Engineer: The target is a TlpA family protein disulfide reductase from Ichthyocystis.

Target sequence: MVGIDGKLATVRAEPGQVVFSNFWGTWCDSCEKEINLILGLYRDYFPLSVKFVSVAVDSIEDVVVFNKKKMITYPVYVSDISAIRFLLKYGDSSGVLPFTLVAHGRFRRAFVGELKDKAIREFIDKELCLVRKDVGL

Starting nanobody, numbered sequentially along the chain: QVQLVESGGGLVQAGGSLRLSCAASGITIKNYALAWYRQDPGKQRALVARIFSEKMKLYDDSVKGRFTISRDNAKNTVHLQMNSLKPEDTAVYYCNAIDTRTREEYWGQGTQVTVSS

Computed backbone of the complex, before any changes:
Amino acid sequence: MVGIDGKLATVRAEPGQVVFSNFWGTWCDSCEKEINLILGLYRDYFPLSVKFVSVAVDSIEDVVVFNKKKMITYPVYVSDISAIRFLLKYGDSSGVLPFTLVAHGRFRRAFVGELKDKAIREFIDKELCLVRKDVGL
Amino acid sequence: QVQLVESGGGLVQAGGSLRLSCAASGITIKNYALAWYRQDPGKQRALVARIFSEKMKLYDDSVKGRFTISRDNAKNTVHLQMNSLKPEDTAVYYCNAIDTRTREEYWGQGTQVTVSS
Repeated sequence: MVGIDGKLATVRAEPGQVVFSNFWGTWCDSCEKEINLILGLYRDYFPLSVKFVSVAVDSIEDVVVFNKKKMITYPVYVSDISAIRFLLKYGDSSGVLPFTLVAHGRFRRAFVGELKDKAIREFIDKELCLVRKDVGL
Repeated sequence: QVQLVESGGGLVQAGGSLRLSCAASGITIKNYALAWYRQDPGKQRALVARIFSEKMKLYDDSVKGRFTISRDNAKNTVHLQMNSLKPEDTAVYYCNAIDTRTREEYWGQGTQVTVSS
């Protein structure tokens, strides 16, 4: 997903797998605000074979402290500023975080800025060929 | 009412230095992602440098090691220190600010940098 130093070229998805990639940093307040939303997405969609890739554009030291504090359960990768250069190519022309890329086969959907729970879930459900019912919501 | 005003451009010989400044009014720059762009005649503006935080700065490959972006929140200014200047650095340089929450974007009027050999 992210071609920072060639590592994303080795990040593999199964055929037809939906891949959720989120780019953030501990210095980014809007990124912090969406962590609980992403934890909920991981809980609900990881069992449905959605692959989660979290990329912190940060120092390893700051991310380790932050992850313990926030009790992040999904895998987190750390990258330097070169990850932002990758985002410029994929629909985030300013490189401002947070940024989320949802990939399915050849299709890519960029979500720039803070995620909206209903919108992101509706999109993932559509890509998984699921019909979401809004009963009791 | 947001205003970004660049200064510090001019004519300089190759190998020299310039310091560009951008004074902001109508916003508090600490809440913004700040950048310098350049524009060559007939081309679109291209990113030169962006500062997200003191630890997170992005540079175009052509200026890495020669240019430094910085911010002064107390003075509400952003700077571009341009060292080891080359004739290919000749361009109009623009200050850019983006509200990281709303994505609102603002531009200055530009300052000319000319590097003679």

Analyst: All structures and effects on binding here are a model's predictions, plausible but unmeasured.

Engineer: What does changing the binder's serine 53 to asparagine do in CDR2?

Analyst: It gives a predicted loss. Ser53 only grazes the target's Trp27, and the mutant has no reliable pose, so the contacts don't explain why.

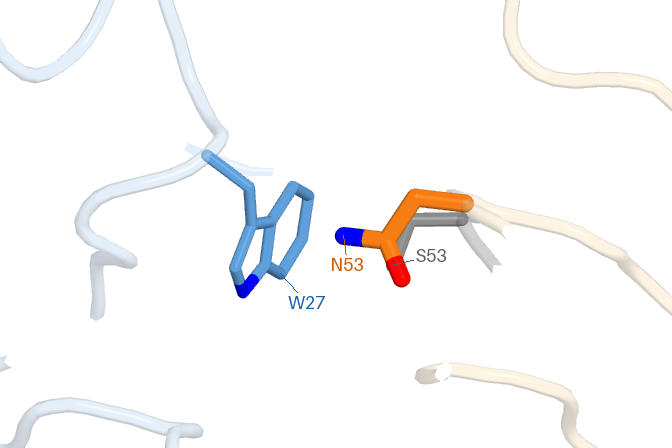
Serine 53 to asparagine beside target Trp27, with the old side chain gray, the new one orange and target residues blue. Each close-up shows one of several predicted models, with close polar atoms joined by dashes; the discussion ignores those that don't recur across predictions.

Engineer: What about phenylalanine 52 to glycine in CDR2, with isoleucine 98 to valine in CDR3?

Analyst: The predicted loss is large, and the placement uncertain. Phe52 rests against the target's Trp27, Ile81, Ile84 and Gly95, and Ile98 against its Val96. Removing the ring probably empties a hydrophobic patch, though this pair cannot separate the two effects.

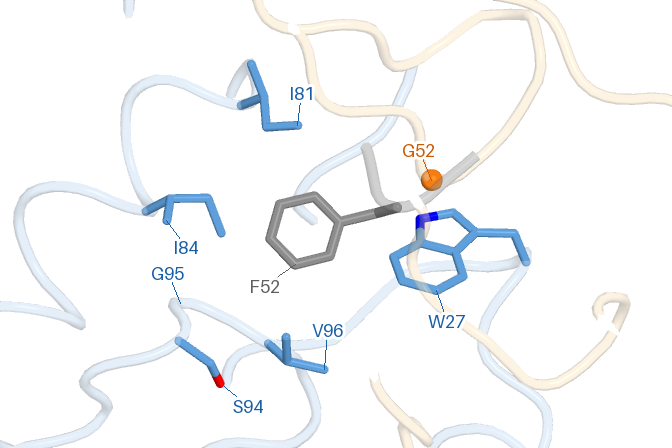
Phenylalanine 52 to glycine near target Trp27, Ile81, Ile84 and Gly95.

Engineer: And leucine 58 to threonine in CDR2, with arginine 103 to alanine in CDR3?

Analyst: Another large predicted loss, without a dependable pose. Leu58 lies against the target's Ile81 and Arg85. Arg103 forms a salt bridge with target Asp92, hydrogen-bonds to the Val96 backbone and touches Val112. Either shortening could be responsible.

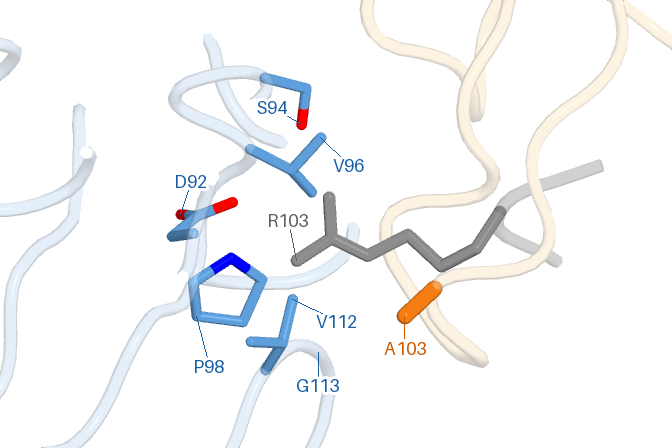
Arginine 103 to alanine near target Asp92, Val96 and Val112.

Engineer: Suppose we pair alanine 33 to glutamine, in CDR1, with isoleucine 98 to valine.

Analyst: That brings a predicted gain, and both substitutions carry forward. Ala33 hardly reaches the target's Val96, whereas the longer, polar Gln33 hydrogen-bonds to its Leu97 backbone. Val98 still contacts Val96, and binder Thr100 gains a backbone hydrogen bond with target Glu114. Binder Lys55 loses its salt bridge to Asp62, and Arg103 its bonds to Asp92 and Val96. Neither substitution can take the credit alone.

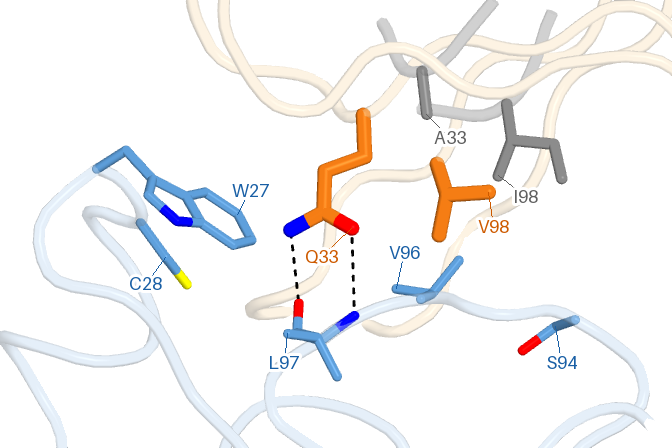
Alanine 33 to glutamine and isoleucine 98 to valine near target Val96 and Leu97.

Engineer: From there, how does serine 53 to arginine fare with arginine 103 to serine?

Analyst: It comes out as a predicted loss. Arg53 keeps the contact with target Trp27 and adds a salt bridge to Asp58, while Ser103 preserves the hydrogen bond to the target's Val112 backbone. Those contacts look favorable and leave the loss unexplained.

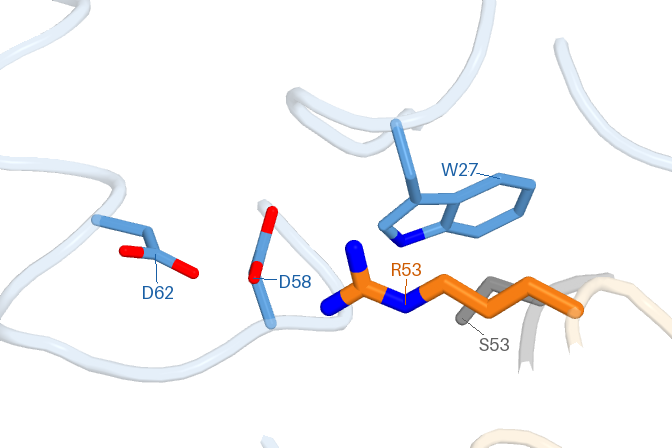
Serine 53 to arginine near target Trp27 and Asp58.

Engineer: What happens with leucine 58 to proline?

Analyst: A loss is predicted, with no trustworthy pose. Leu58 now covers the target's Ile81, Arg85 and Leu88. Proline has less reach and no backbone NH, so it may give up packing and distort this strand.

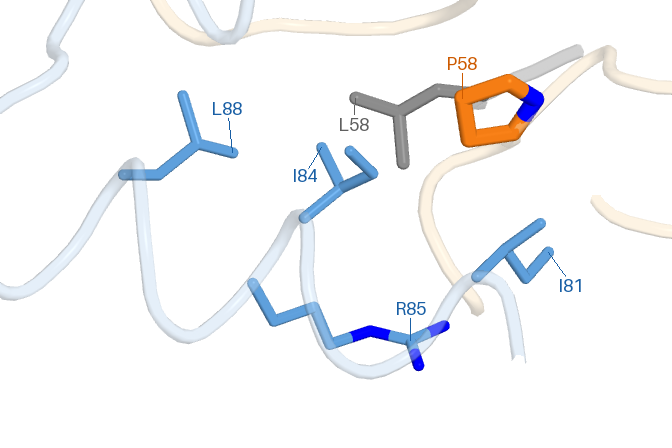
Leucine 58 to proline near target Ile81, Arg85 and Leu88.

Engineer: Take arginine 50 to leucine and phenylalanine 52 to aspartate, both in CDR2.

Analyst: Together they cause a large predicted loss, and the model cannot settle the complex. Leucine cannot make Arg50's hydrogen bond to the target's Ser94 backbone, and aspartate would put a charge against hydrophobic Trp27, Ile81 and Ile84. Both could contribute.

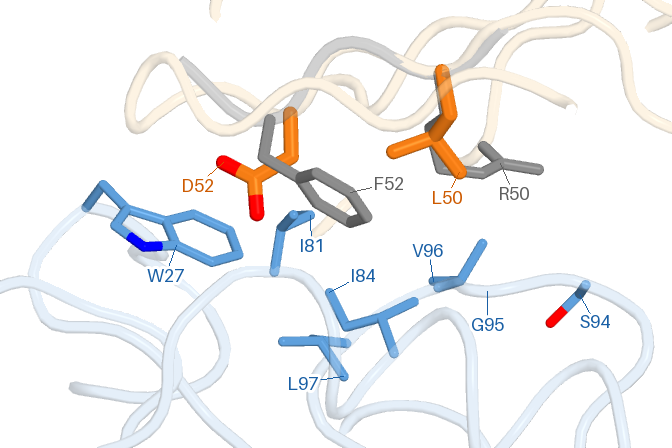
Arginine 50 to leucine and phenylalanine 52 to aspartate, laid onto the earlier pose, near target Trp27, Ile81, Ile84 and Ser94.

Engineer: And arginine 50 to phenylalanine by itself?

Analyst: The predicted loss is again large, with the pose in doubt. Like leucine, phenylalanine has no side-chain donor for the target's Ser94 backbone, which suggests that this hydrogen bond matters.

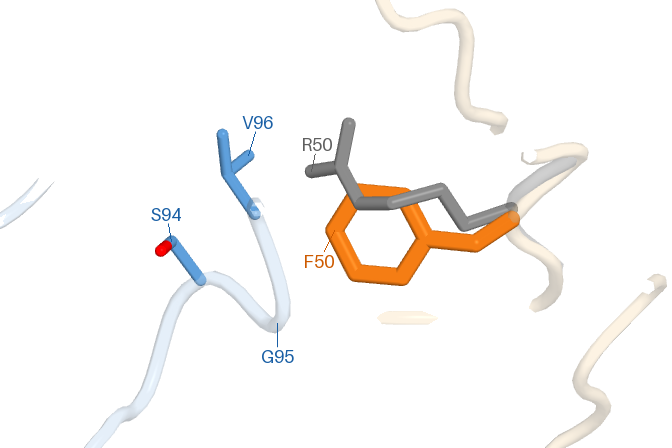
Arginine 50 to phenylalanine, laid onto the earlier pose, near target Ser94, Gly95 and Val96.

Engineer: How about leucine 58 to phenylalanine?

Analyst: A large predicted gain makes this the best design so far. Phe58 retains the contacts with target Ile81, Arg85 and Leu88 and also reaches Ile84. The broad ring probably covers this largely hydrophobic helix face more fully. Binder Thr100 also gains a hydrogen bond to the target's Leu97 backbone.

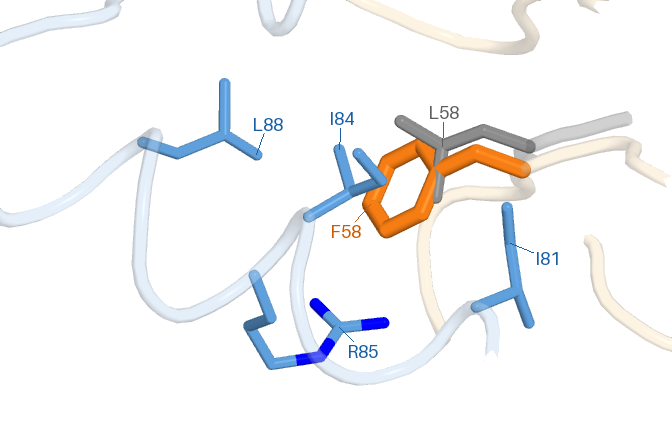
Leucine 58 to phenylalanine near target Ile81, Ile84, Arg85 and Leu88.

Engineer: Next door in CDR2, what does lysine 57 to isoleucine do?

Analyst: Predicted binding is essentially unchanged, so Lys57 stays. Either side chain only brushes the target's Ile81, presumably too lightly for its chemistry to matter.

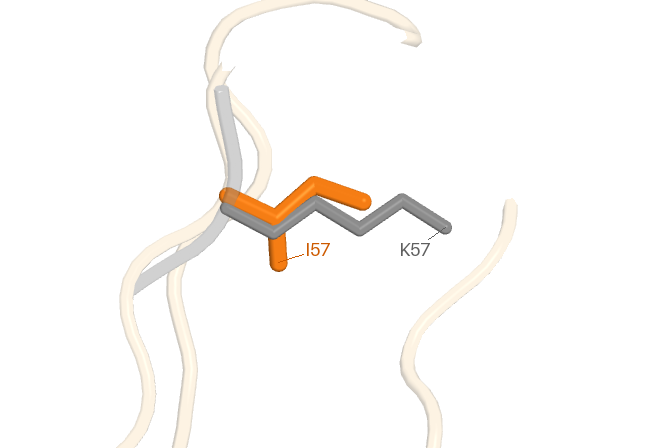
Lysine 57 to isoleucine, with no target residue close enough to draw.

Engineer: What about arginine 103 to tyrosine?

Analyst: That yields a predicted loss. Arg103 hydrogen-bonds to the backbone of target Val112 and Glu114. Tyr103 instead leans on Val96, Val112 and Gly113 and bonds to the Leu97 backbone. Binder Lys55 regains its salt bridge, but Thr100 loses its own bond to Leu97, so the ring may be competing with it.

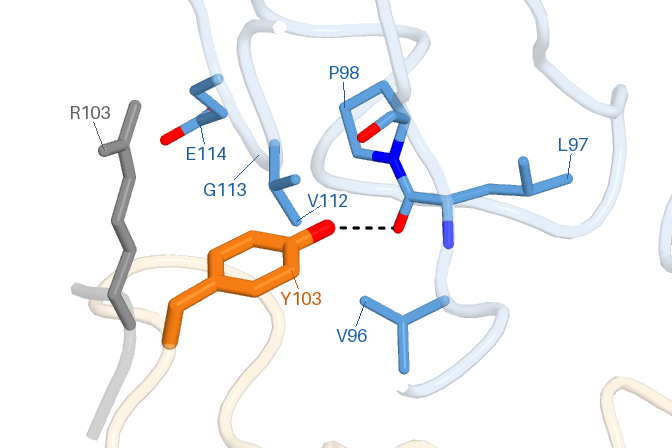
Arginine 103 to tyrosine near target Val96, Leu97, Val112, Gly113 and Glu114.

Engineer: And reversing a CDR3 charge, arginine 101 to glutamate?

Analyst: The prediction hardly moves, and the substitution is not kept. Arg101 makes a backbone hydrogen bond with target Ser30 but sits near the positive Lys33. Glu101 forms a salt bridge with Lys33 yet approaches the negative Glu114, apparently trading one repulsion for another.

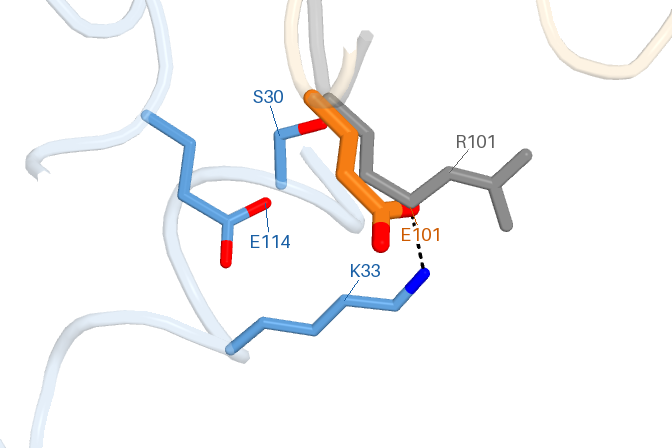
Arginine 101 to glutamate near target Ser30, Lys33 and Glu114.

Engineer: What comes of phenylalanine 58 to methionine with tyrosine 59 to tryptophan, in CDR2?

Analyst: The pair produces a large predicted loss. Met58 touches the same four target residues as Phe58, and Trp59 makes a backbone hydrogen bond to Arg85, which Tyr59 only skims. However, binder Leu47 loses contact with target Leu88, Arg50 with Val96, and Thr100 its bond to Leu97. Flexible methionine or bulky tryptophan may shift the fit.

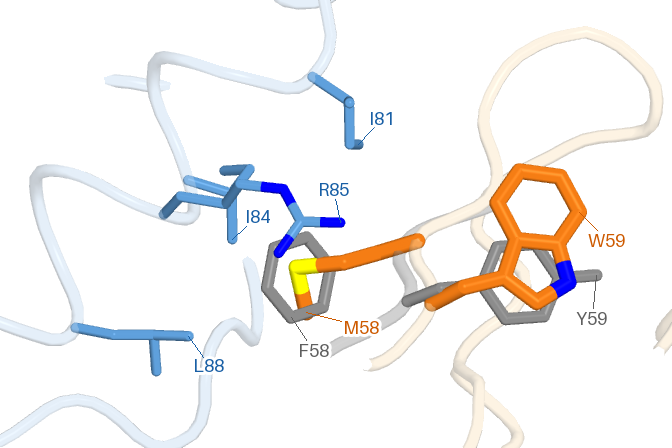
Phenylalanine 58 to methionine and tyrosine 59 to tryptophan near target Ile81, Ile84, Arg85 and Leu88.

Engineer: How does arginine 101 to serine compare?

Analyst: It gives a predicted gain and becomes the best design so far. Ser101 gives up the bond to target Ser30 but hydrogen-bonds to Glu114, and binder Thr100 now nestles against Gly113. A small, neutral side chain probably suits a spot between the target's Lys33 and Glu114, where either charge meets repulsion.

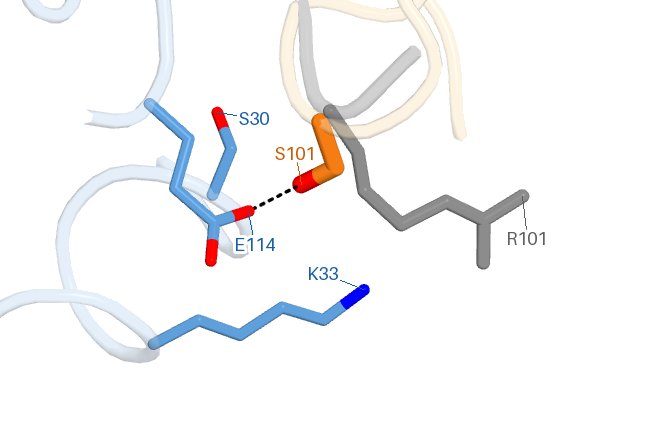
Arginine 101 to serine near target Ser30, Lys33 and Glu114.

Engineer: On that design, what about arginine 103 to asparagine?

Analyst: There is no clear predicted change, and Arg103 remains. Asn103 drops the hydrogen bonds to the target's Val112 and Glu114 backbone and only grazes Val112 and Gly113, so those bonds seem dispensable here.

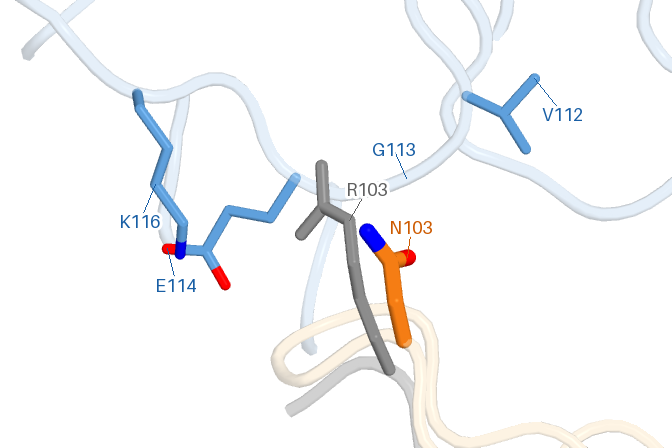
Arginine 103 to asparagine near target Val112, Gly113 and Glu114.

Engineer: What does lysine 57 to isoleucine do in this background?

Analyst: Predicted binding is level again, and it is not adopted. Both residues remain at the fringe of the target's Ile81.

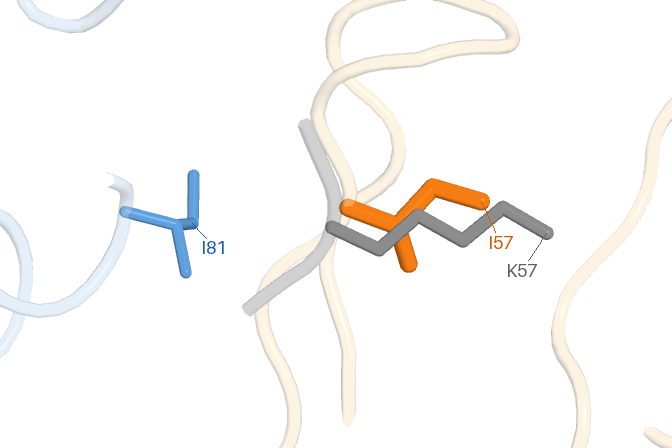
Lysine 57 to isoleucine near target Ile81.

Engineer: And phenylalanine 52 to glycine alone?

Analyst: The result is a large predicted loss. Phe52 fits against the target's Trp27, Ile81, Ile84 and Leu97, while Gly52 scarcely meets Trp27. Binder Met56 picks up contact with Trp27, evidently too little to replace the ring.

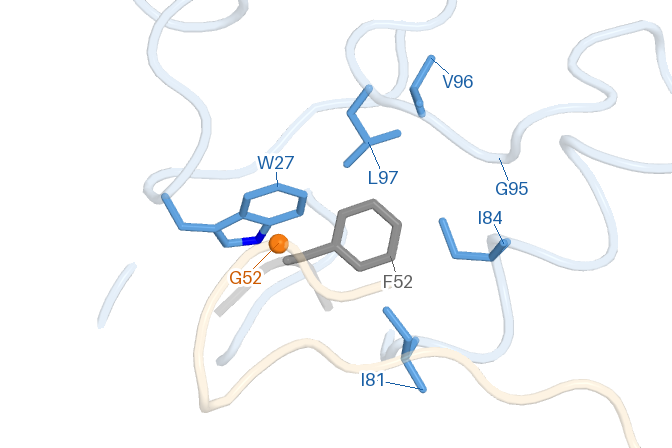
Phenylalanine 52 to glycine near target Trp27, Ile81, Ile84 and Leu97.

Engineer: Which design is best overall?

Analyst: The one combining alanine 33 to glutamine, leucine 58 to phenylalanine, isoleucine 98 to valine and arginine 101 to serine. It shows a large predicted gain over the start, with a confidently modelled interface.

Final sequence: QVQLVESGGGLVQAGGSLRLSCAASGITIKNYQLAWYRQDPGKQRALVARIFSEKMKFYDDSVKGRFTISRDNAKNTVHLQMNSLKPEDTAVYYCNAVDTSTREEYWGQGTQVTVSS

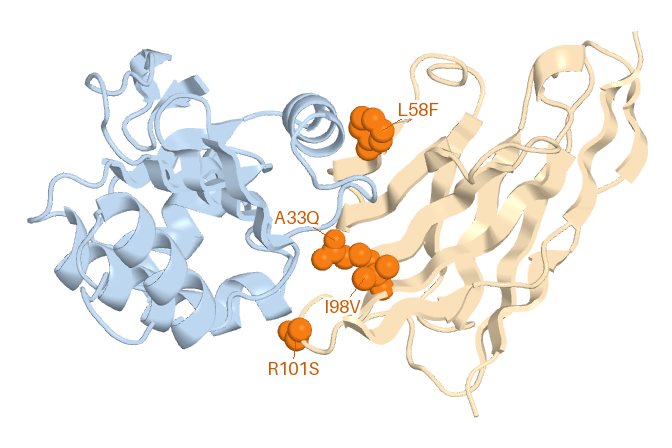
The final complex, with the target pale blue, the binder pale orange and side chains that differ from the start as orange spheres.

Engineer: So what does this target want from a binder?

Analyst: The predictions favor aromatic rings at binder positions 52 and 58, covering the target's Trp27, Ile81, Ile84 and Leu88. They also favor hydrogen bonds to the target's loop backbone: Arg50 to Ser94, Gln33 to Leu97, and Thr100 to Leu97 and Glu114, though Gln33 is only seen alongside Val98. Position 101 does best small, polar and neutral. Binder Lys55 and Asp61 add salt bridges to target Asp62 and Arg85, but their importance is untested.

Position 57 tolerates isoleucine, and 103 accepts asparagine but not tyrosine. The predictions argue against removing the ring at 52, a hydrophobic residue at 50, proline at 58 and asparagine at 53.